# Swapping side chains in a minibinder against a DUF1450 protein

The target is a DUF1450 domain-containing protein from Bacillaceae.

Target sequence: MQVLTIEICGNNELSWEEGWLDKIRMLGLQKGLEVQIDVNECHDLCSECMMYPYLIVERHVLMADSIPELYQRLVRYLDEKLSQASRREGDEHA

Starting binder sequence: SLLKREAARMMRRLRDLLRKIFKNPRDSRGPMREMRRVMKELIRVLKDNGIHDGADEVEHMVDHEAHSAQGLLRAFARLIQVVMKNVN

All structures and binding changes here are computed predictions, not laboratory measurements.

## 1. Position 18

With the starting binder as the template, what happens on changing its leucine 18 to arginine?

Predicted affinity decreases sharply. In the template, Leu18 on helix 1 rests against the target's Met50 and Met51. The mutant cannot be placed reliably on the target, probably because a charged side chain is a poor partner for these greasy methionines. The template stays.

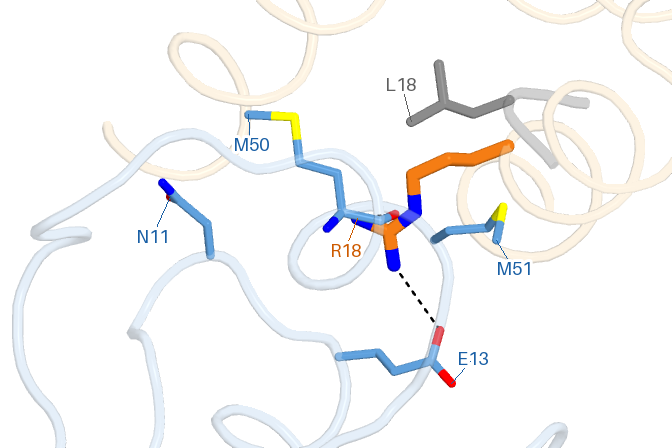
Leucine 18 to arginine near target Asn11, Glu13, Met50 and Met51, with the old side chain gray, the new one orange and target residues blue. Only one of the repeated predictions is pictured each time, with dashes for its possible hydrogen bonds; the text follows the consensus of the predictions, so the two can differ.

## 2. Position 15

How does changing the binder's arginine 15 to threonine affect binding?

The swap is predicted to be harmful. Arg15, on helix 1, forms a salt bridge with target Glu13 and lies against target Met51. The mutant's pose is uncertain, but short, neutral threonine presumably offers neither the reach nor the charge for that role. Arg15 is kept.

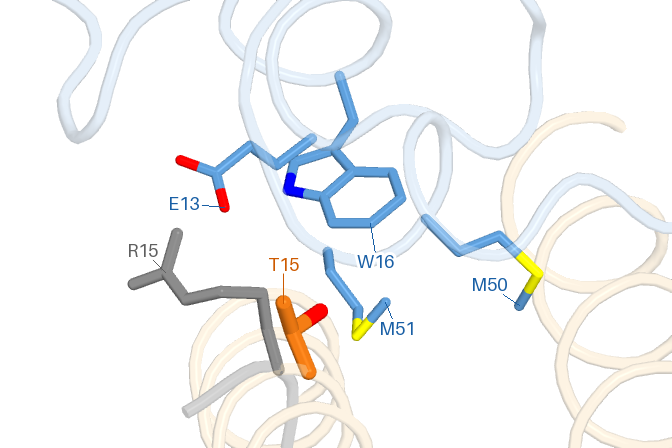
Arginine 15 to threonine, with target Glu13, Trp16, Met50 and Met51.

## 3. Positions 15, 77 and 81

What follows from changing arginine 15 to glutamate, alanine 77 to leucine and glutamine 81 to arginine?

The combination is computed to be highly unfavorable, and is dropped. Glutamate would put a negative charge where Arg15 pairs with target Glu13. On helix 4, Ala77 sits against target Met50, where leucine might be crowded, while Gln81 only grazes target Asn11. No dependable pose emerges, and the blame cannot be divided among the swaps.

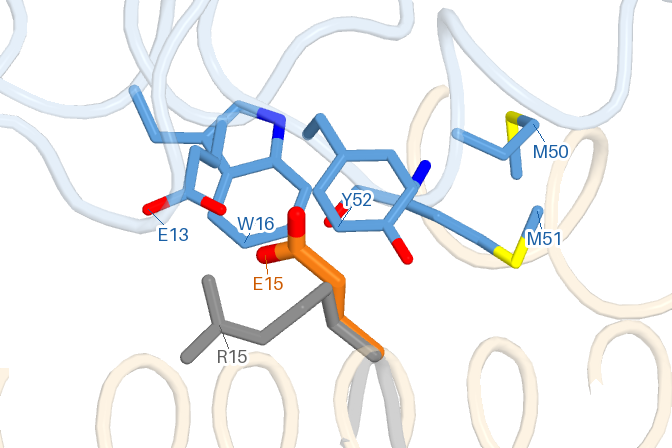
Arginine 15 to glutamate, laid onto the template's pose, with target Glu13, Trp16, Met50, Met51 and Tyr52.

## 4. Positions 11, 18 and 22

How does a mutant fare with methionine 11 to leucine, leucine 18 to glutamine and phenylalanine 22 to tyrosine?

Its predicted affinity decreases steeply, so the template stands. These helix 1 residues normally cover target side chains: Met11 meets Trp16, Leu18 meets Met50 and Met51, and Phe22 meets Ser47 and Met51. Adding an amide and a hydroxyl beside the methionines may be costly, though a mutant with several swaps and no settled pose cannot establish that.

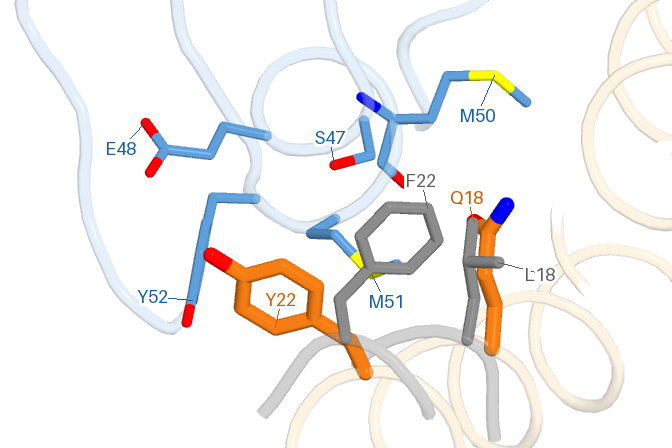
Phenylalanine 22 to tyrosine and leucine 18 to glutamine, with target Ser47, Glu48, Met50, Met51 and Tyr52.

## 5. Positions 19, 73 and 77

What is the effect of arginine 19 to tryptophan, leucine 73 to tyrosine and alanine 77 to glutamine?

Together they are predicted to impair binding severely, and none is kept. On helix 1, Arg19 forms a salt bridge with target Glu13, hydrogen bonds to the backbone of target Met51 and Asp65, and leans on target Met51 and Tyr52. Tryptophan is unlikely to reproduce that network. The helix 4 swaps add bulk where Leu73 touches target Ser47 and Met50 and Ala77 touches Met50. The mutant's placement is unresolved, and any of the swaps could contribute.

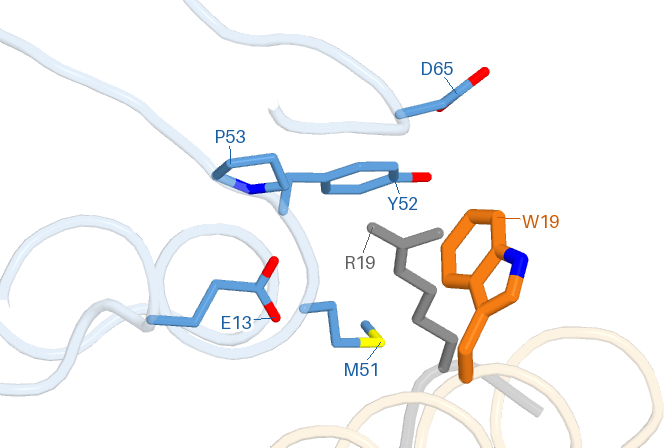
Arginine 19 to tryptophan, with target Glu13, Met51, Tyr52, Pro53 and Asp65.

## 6. Position 84

What does changing methionine 84 to phenylalanine do?

Predicted affinity decreases. Binder Met84, on helix 4, lies against target Trp16. An aromatic ring can pair well with tryptophan, yet this mutant has no trustworthy pose. Perhaps the site needs a side chain that is flexible as well as nonpolar. Methionine stays.

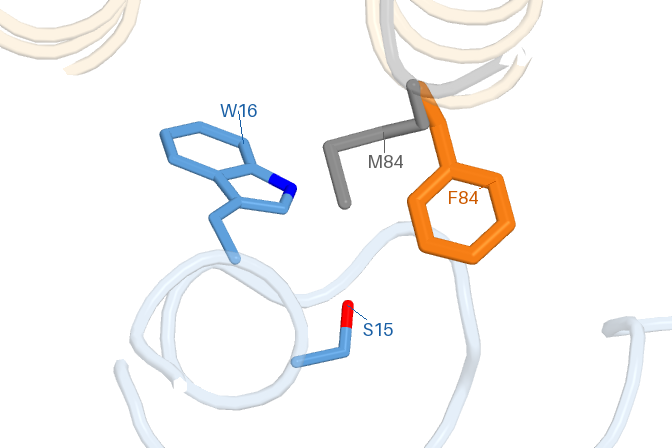
Methionine 84 to phenylalanine, laid onto the template's pose, with target Ser15 and Trp16.

## 7. Position 18

What about changing leucine 18 to glycine?

This is computed to be unfavorable, though less so than arginine was. Glycine removes the side chain that covers target Met50 and Met51, and it also tends to destabilize helices. The pose is again doubtful. Both single swaps suggest that this site needs nonpolar bulk, and leucine remains.

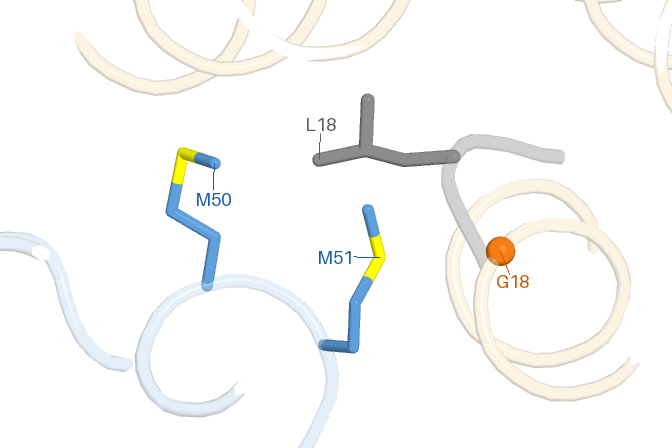
Leucine 18 to glycine, with target Met50 and Met51.

## 8. Positions 22, 74 and 76

How does binding respond to phenylalanine 22 to tryptophan, arginine 74 to tyrosine and phenylalanine 76 to leucine?

The set is predicted to be very harmful and is discarded. It enlarges the binder ring beside target Ser47 and Met51, replaces the helix 4 arginine touching target Leu45, and shrinks the helix 4 residue against target Trp16 and Met50. A poorer shape match is plausible, but no credible pose is available and no swap is isolated.

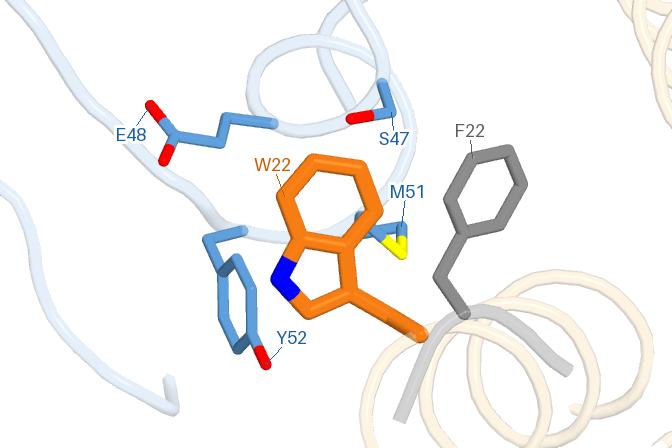
Phenylalanine 22 to tryptophan, laid onto the template's pose, with target Ser47, Glu48, Met51 and Tyr52.

## 9. Position 73

What comes of changing leucine 73 to alanine?

Predicted affinity increases, and this mutant becomes the template. Leu73, on helix 4, presses on target Ser47 and Met50, whereas alanine only brushes Met50. Elsewhere, binder Arg15 gains packing against target Glu13, and binder Ile80 loses touch with target Trp16. These contacts do not readily explain the gain, though a smaller residue may let the helices settle more comfortably.

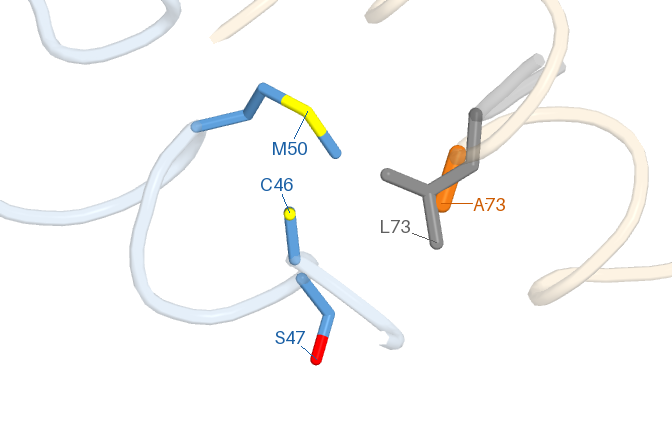
Leucine 73 to alanine, with target Cys46, Ser47 and Met50.

## 10. Positions 18, 19 and 84

On the Ala73 template, what results from leucine 18 to asparagine, arginine 19 to tryptophan and methionine 84 to glutamate?

A large decrease in affinity is predicted, so the template is unchanged. Polar groups replace the binder's nonpolar partners for target Met50, Met51 and Trp16, and the arginine that links target Glu13 to the backbone of Met51 and Asp65 is gone. Each loss could matter, and the mutant finds no convincing position.

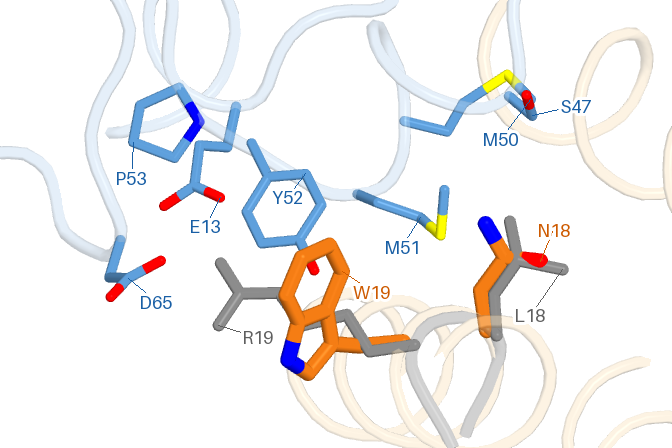
Arginine 19 to tryptophan and leucine 18 to asparagine, laid onto the template's pose, with target Glu13, Met50, Met51, Tyr52 and Asp65.

## 11. Position 19

What if the only swap is arginine 19 to serine?

It is predicted to impair binding greatly. Arginine's charged tip pairs with target Glu13 and donates hydrogen bonds to the backbone of target Met51 and Asp65. Serine is polar, but probably too short to span these partners, and it has no charge. The pose becomes unreliable, and Arg19 is retained.

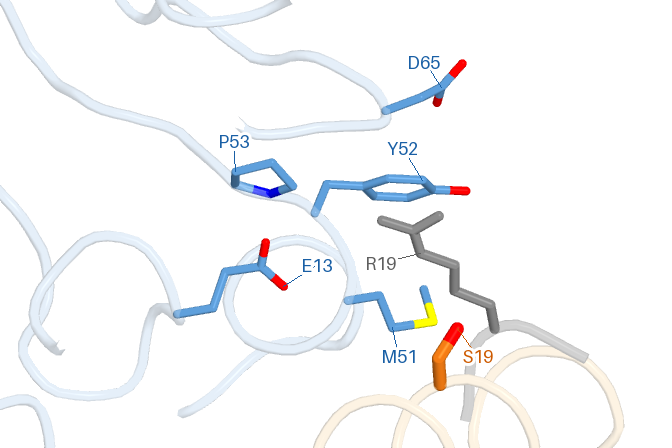
Arginine 19 to serine, with target Glu13, Met51, Tyr52, Pro53 and Asp65.

## 12. Position 22

How does phenylalanine 22 to threonine turn out?

The swap is computed to be strongly unfavorable. The binder's Phe22 spreads a broad, nonpolar ring over target Ser47 and Met51. Small, polar threonine would likely leave much of that surface uncovered, although the mutant's pose is too uncertain to show it. Phenylalanine stays.

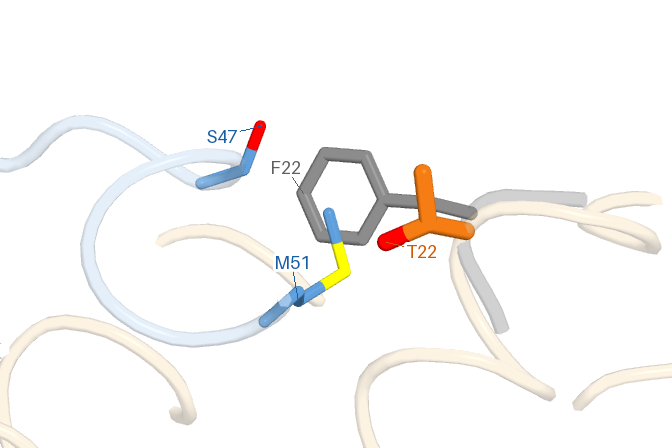
Phenylalanine 22 to threonine, with target Ser47 and Met51.

## 13. Position 80

What happens on changing isoleucine 80 to glutamine?

Predicted affinity decreases drastically, and the swap is rejected. In the template, Ile80 on helix 4 sits against target Asn11, which might seem a natural partner for glutamine. But target Trp16 and Met50, which it touches in the starting design, make the neighborhood largely nonpolar. Burying an amide there may be costly, and no firm pose results.

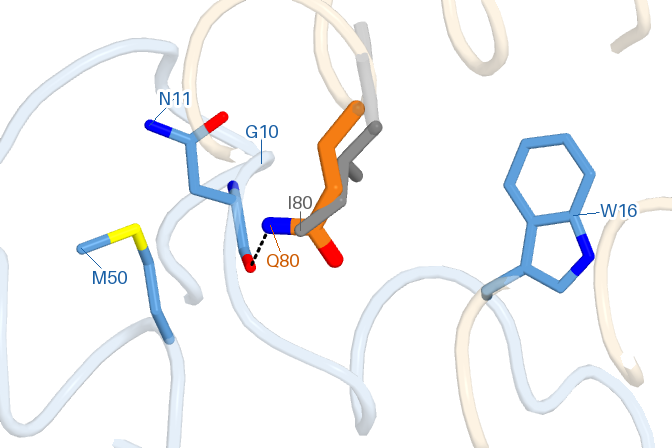
Isoleucine 80 to glutamine, with target Gly10, Asn11, Trp16 and Met50.

## 14. Position 19

What does arginine 19 to tryptophan do by itself?

It is predicted to be severely harmful, so Arg19 remains. Tryptophan offers plenty of surface for target Met51 and Tyr52 but no charge for target Glu13, and the mutant lacks a well-defined pose. This swap alone could account for the losses in mutants 5 and 10. Since small and large replacements both fare badly, arginine's charge and hydrogen bonding probably matter more than its size.

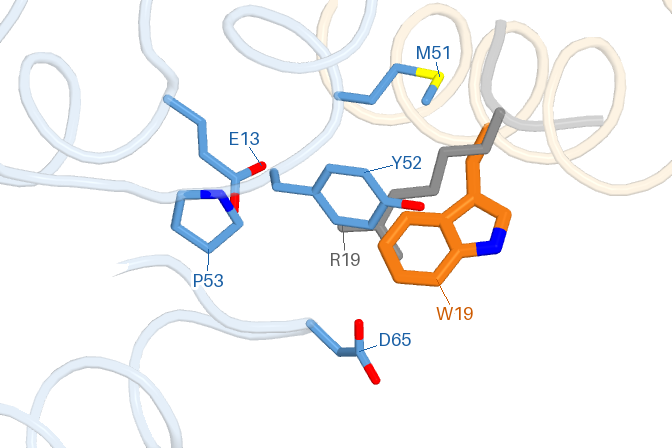
Arginine 19 to tryptophan as a single swap, with target Glu13, Met51, Tyr52, Pro53 and Asp65.

## 15. Position 11

How does changing methionine 11 to phenylalanine affect binding?

The swap is predicted to improve binding and joins the template. Both side chains lie against target Trp16 from helix 1, but a flat ring may match the tryptophan more closely. Binder Ile80 also regains its contact with Trp16. The same swap is computed to be unfavorable at position 84, so approach angle and room presumably count too.

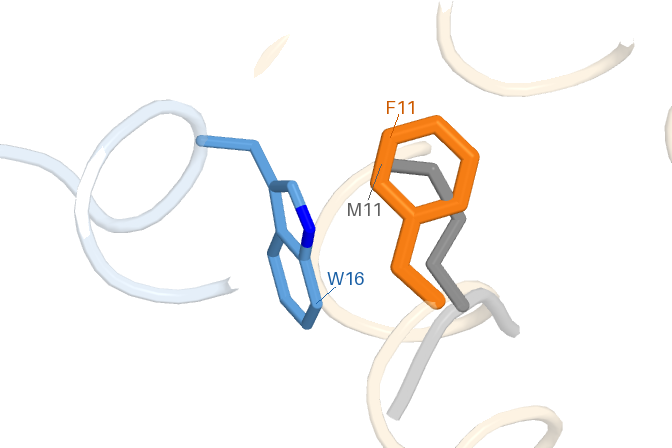
Methionine 11 to phenylalanine, with target Trp16.

## 16. Position 4

With Ala73 and Phe11 in place, what is the effect of lysine 4 to arginine?

It is predicted to be harmless, with no clear benefit. Lys4, near the start of helix 1, only skims target Trp16, while arginine rests against target Glu18. The charge is unchanged, and this peripheral contact apparently adds little. The template keeps lysine.

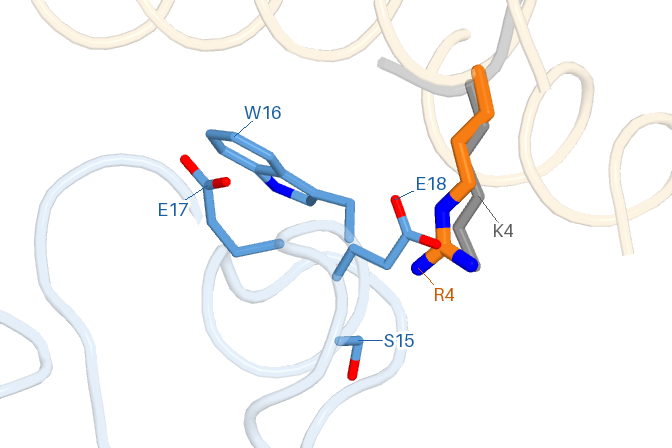
Lysine 4 to arginine, with target Ser15, Trp16, Glu17 and Glu18.

## 17. Positions 4, 8 and 53

What follows from combining lysine 4 to arginine, alanine 8 to threonine and aspartate 53 to glutamate?

The combination is predicted to be helpful and becomes the template. Binder Arg4 now hydrogen bonds to the backbone of target Trp16 as well as touching target Glu18. On the same helix, Thr8 sits firmly against Trp16, which alanine hardly reaches. Position 53, on helix 3, has no lasting target contact before or after. Fuller enclosure of Trp16 is a plausible explanation, but Arg4 alone is computed to be neutral and the other swaps are not tested separately.

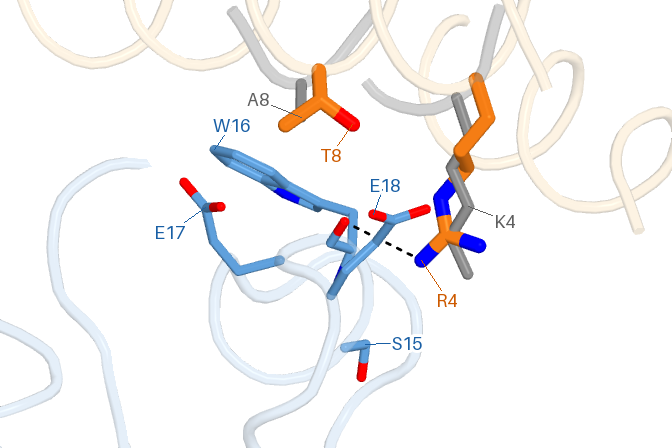
Lysine 4 to arginine and alanine 8 to threonine, with target Ser15, Trp16, Glu17 and Glu18.

## 18. Positions 4, 8 and 11

What about arginine 4 to lysine, threonine 8 to arginine and phenylalanine 11 to methionine?

Predicted affinity decreases, and the template stands. Binder Lys4 forms a salt bridge with target Glu18, Arg8 takes over the hydrogen bond to the target's Trp16 backbone, and Arg15 gains packing on target Glu13. Met11 still touches Trp16, but positions 8 and 80 no longer pack against it. The new contacts seem not to repay that loss. This fits the computed advantage of Phe11 in mutant 15, though the other swaps may contribute.

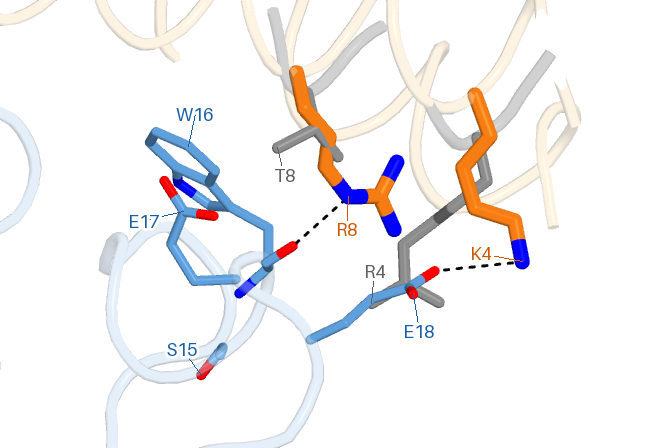
Arginine 4 to lysine and threonine 8 to arginine, with target Ser15, Trp16, Glu17 and Glu18.

## The resulting design

The best design is mutant 17, carrying Arg4, Thr8, Phe11, Glu53 and Ala73. Its predicted affinity is far above the starting binder's, and its interface is modelled with confidence.

Final binder sequence: SLLRREATRMFRRLRDLLRKIFKNPRDSRGPMREMRRVMKELIRVLKDNGIHEGADEVEHMVDHEAHSAQGLARAFARLIQVVMKNVN

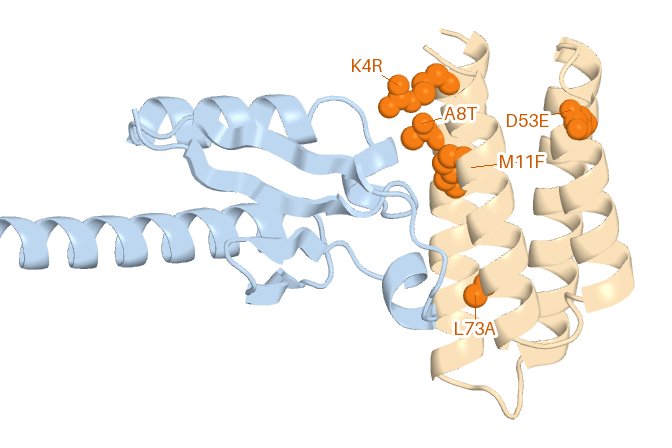
The final complex, with the target pale blue, the binder pale orange and side chains that differ from the start as orange spheres.

## What the predictions favor

Binder helices 1 and 4 carry the interface. Around target Trp16, the predictions favor close, largely nonpolar packing from Phe11, Ile80 and flexible Met84, with Thr8 and Arg12 alongside. Over target Met50 and Met51, they favor hydrophobic Leu18 and Phe22, accompanied by Phe76 and Ala77, and alanine rather than leucine at 73.

Target Glu13 appears to need long, positive side chains: binder Arg15 and especially Arg19, which also bonds to the target backbone. At the edges, binder Arg12 pairs with target Glu17, Arg4 bonds to the Trp16 backbone and Gln81 bonds to target Asn11, though their individual worth is not established.

The predictions argue against replacing Arg15 or Arg19, putting small or polar residues at 18 or 22, an amide at 80 or phenylalanine at 84, and trading packing around target Trp16 for peripheral salt bridges.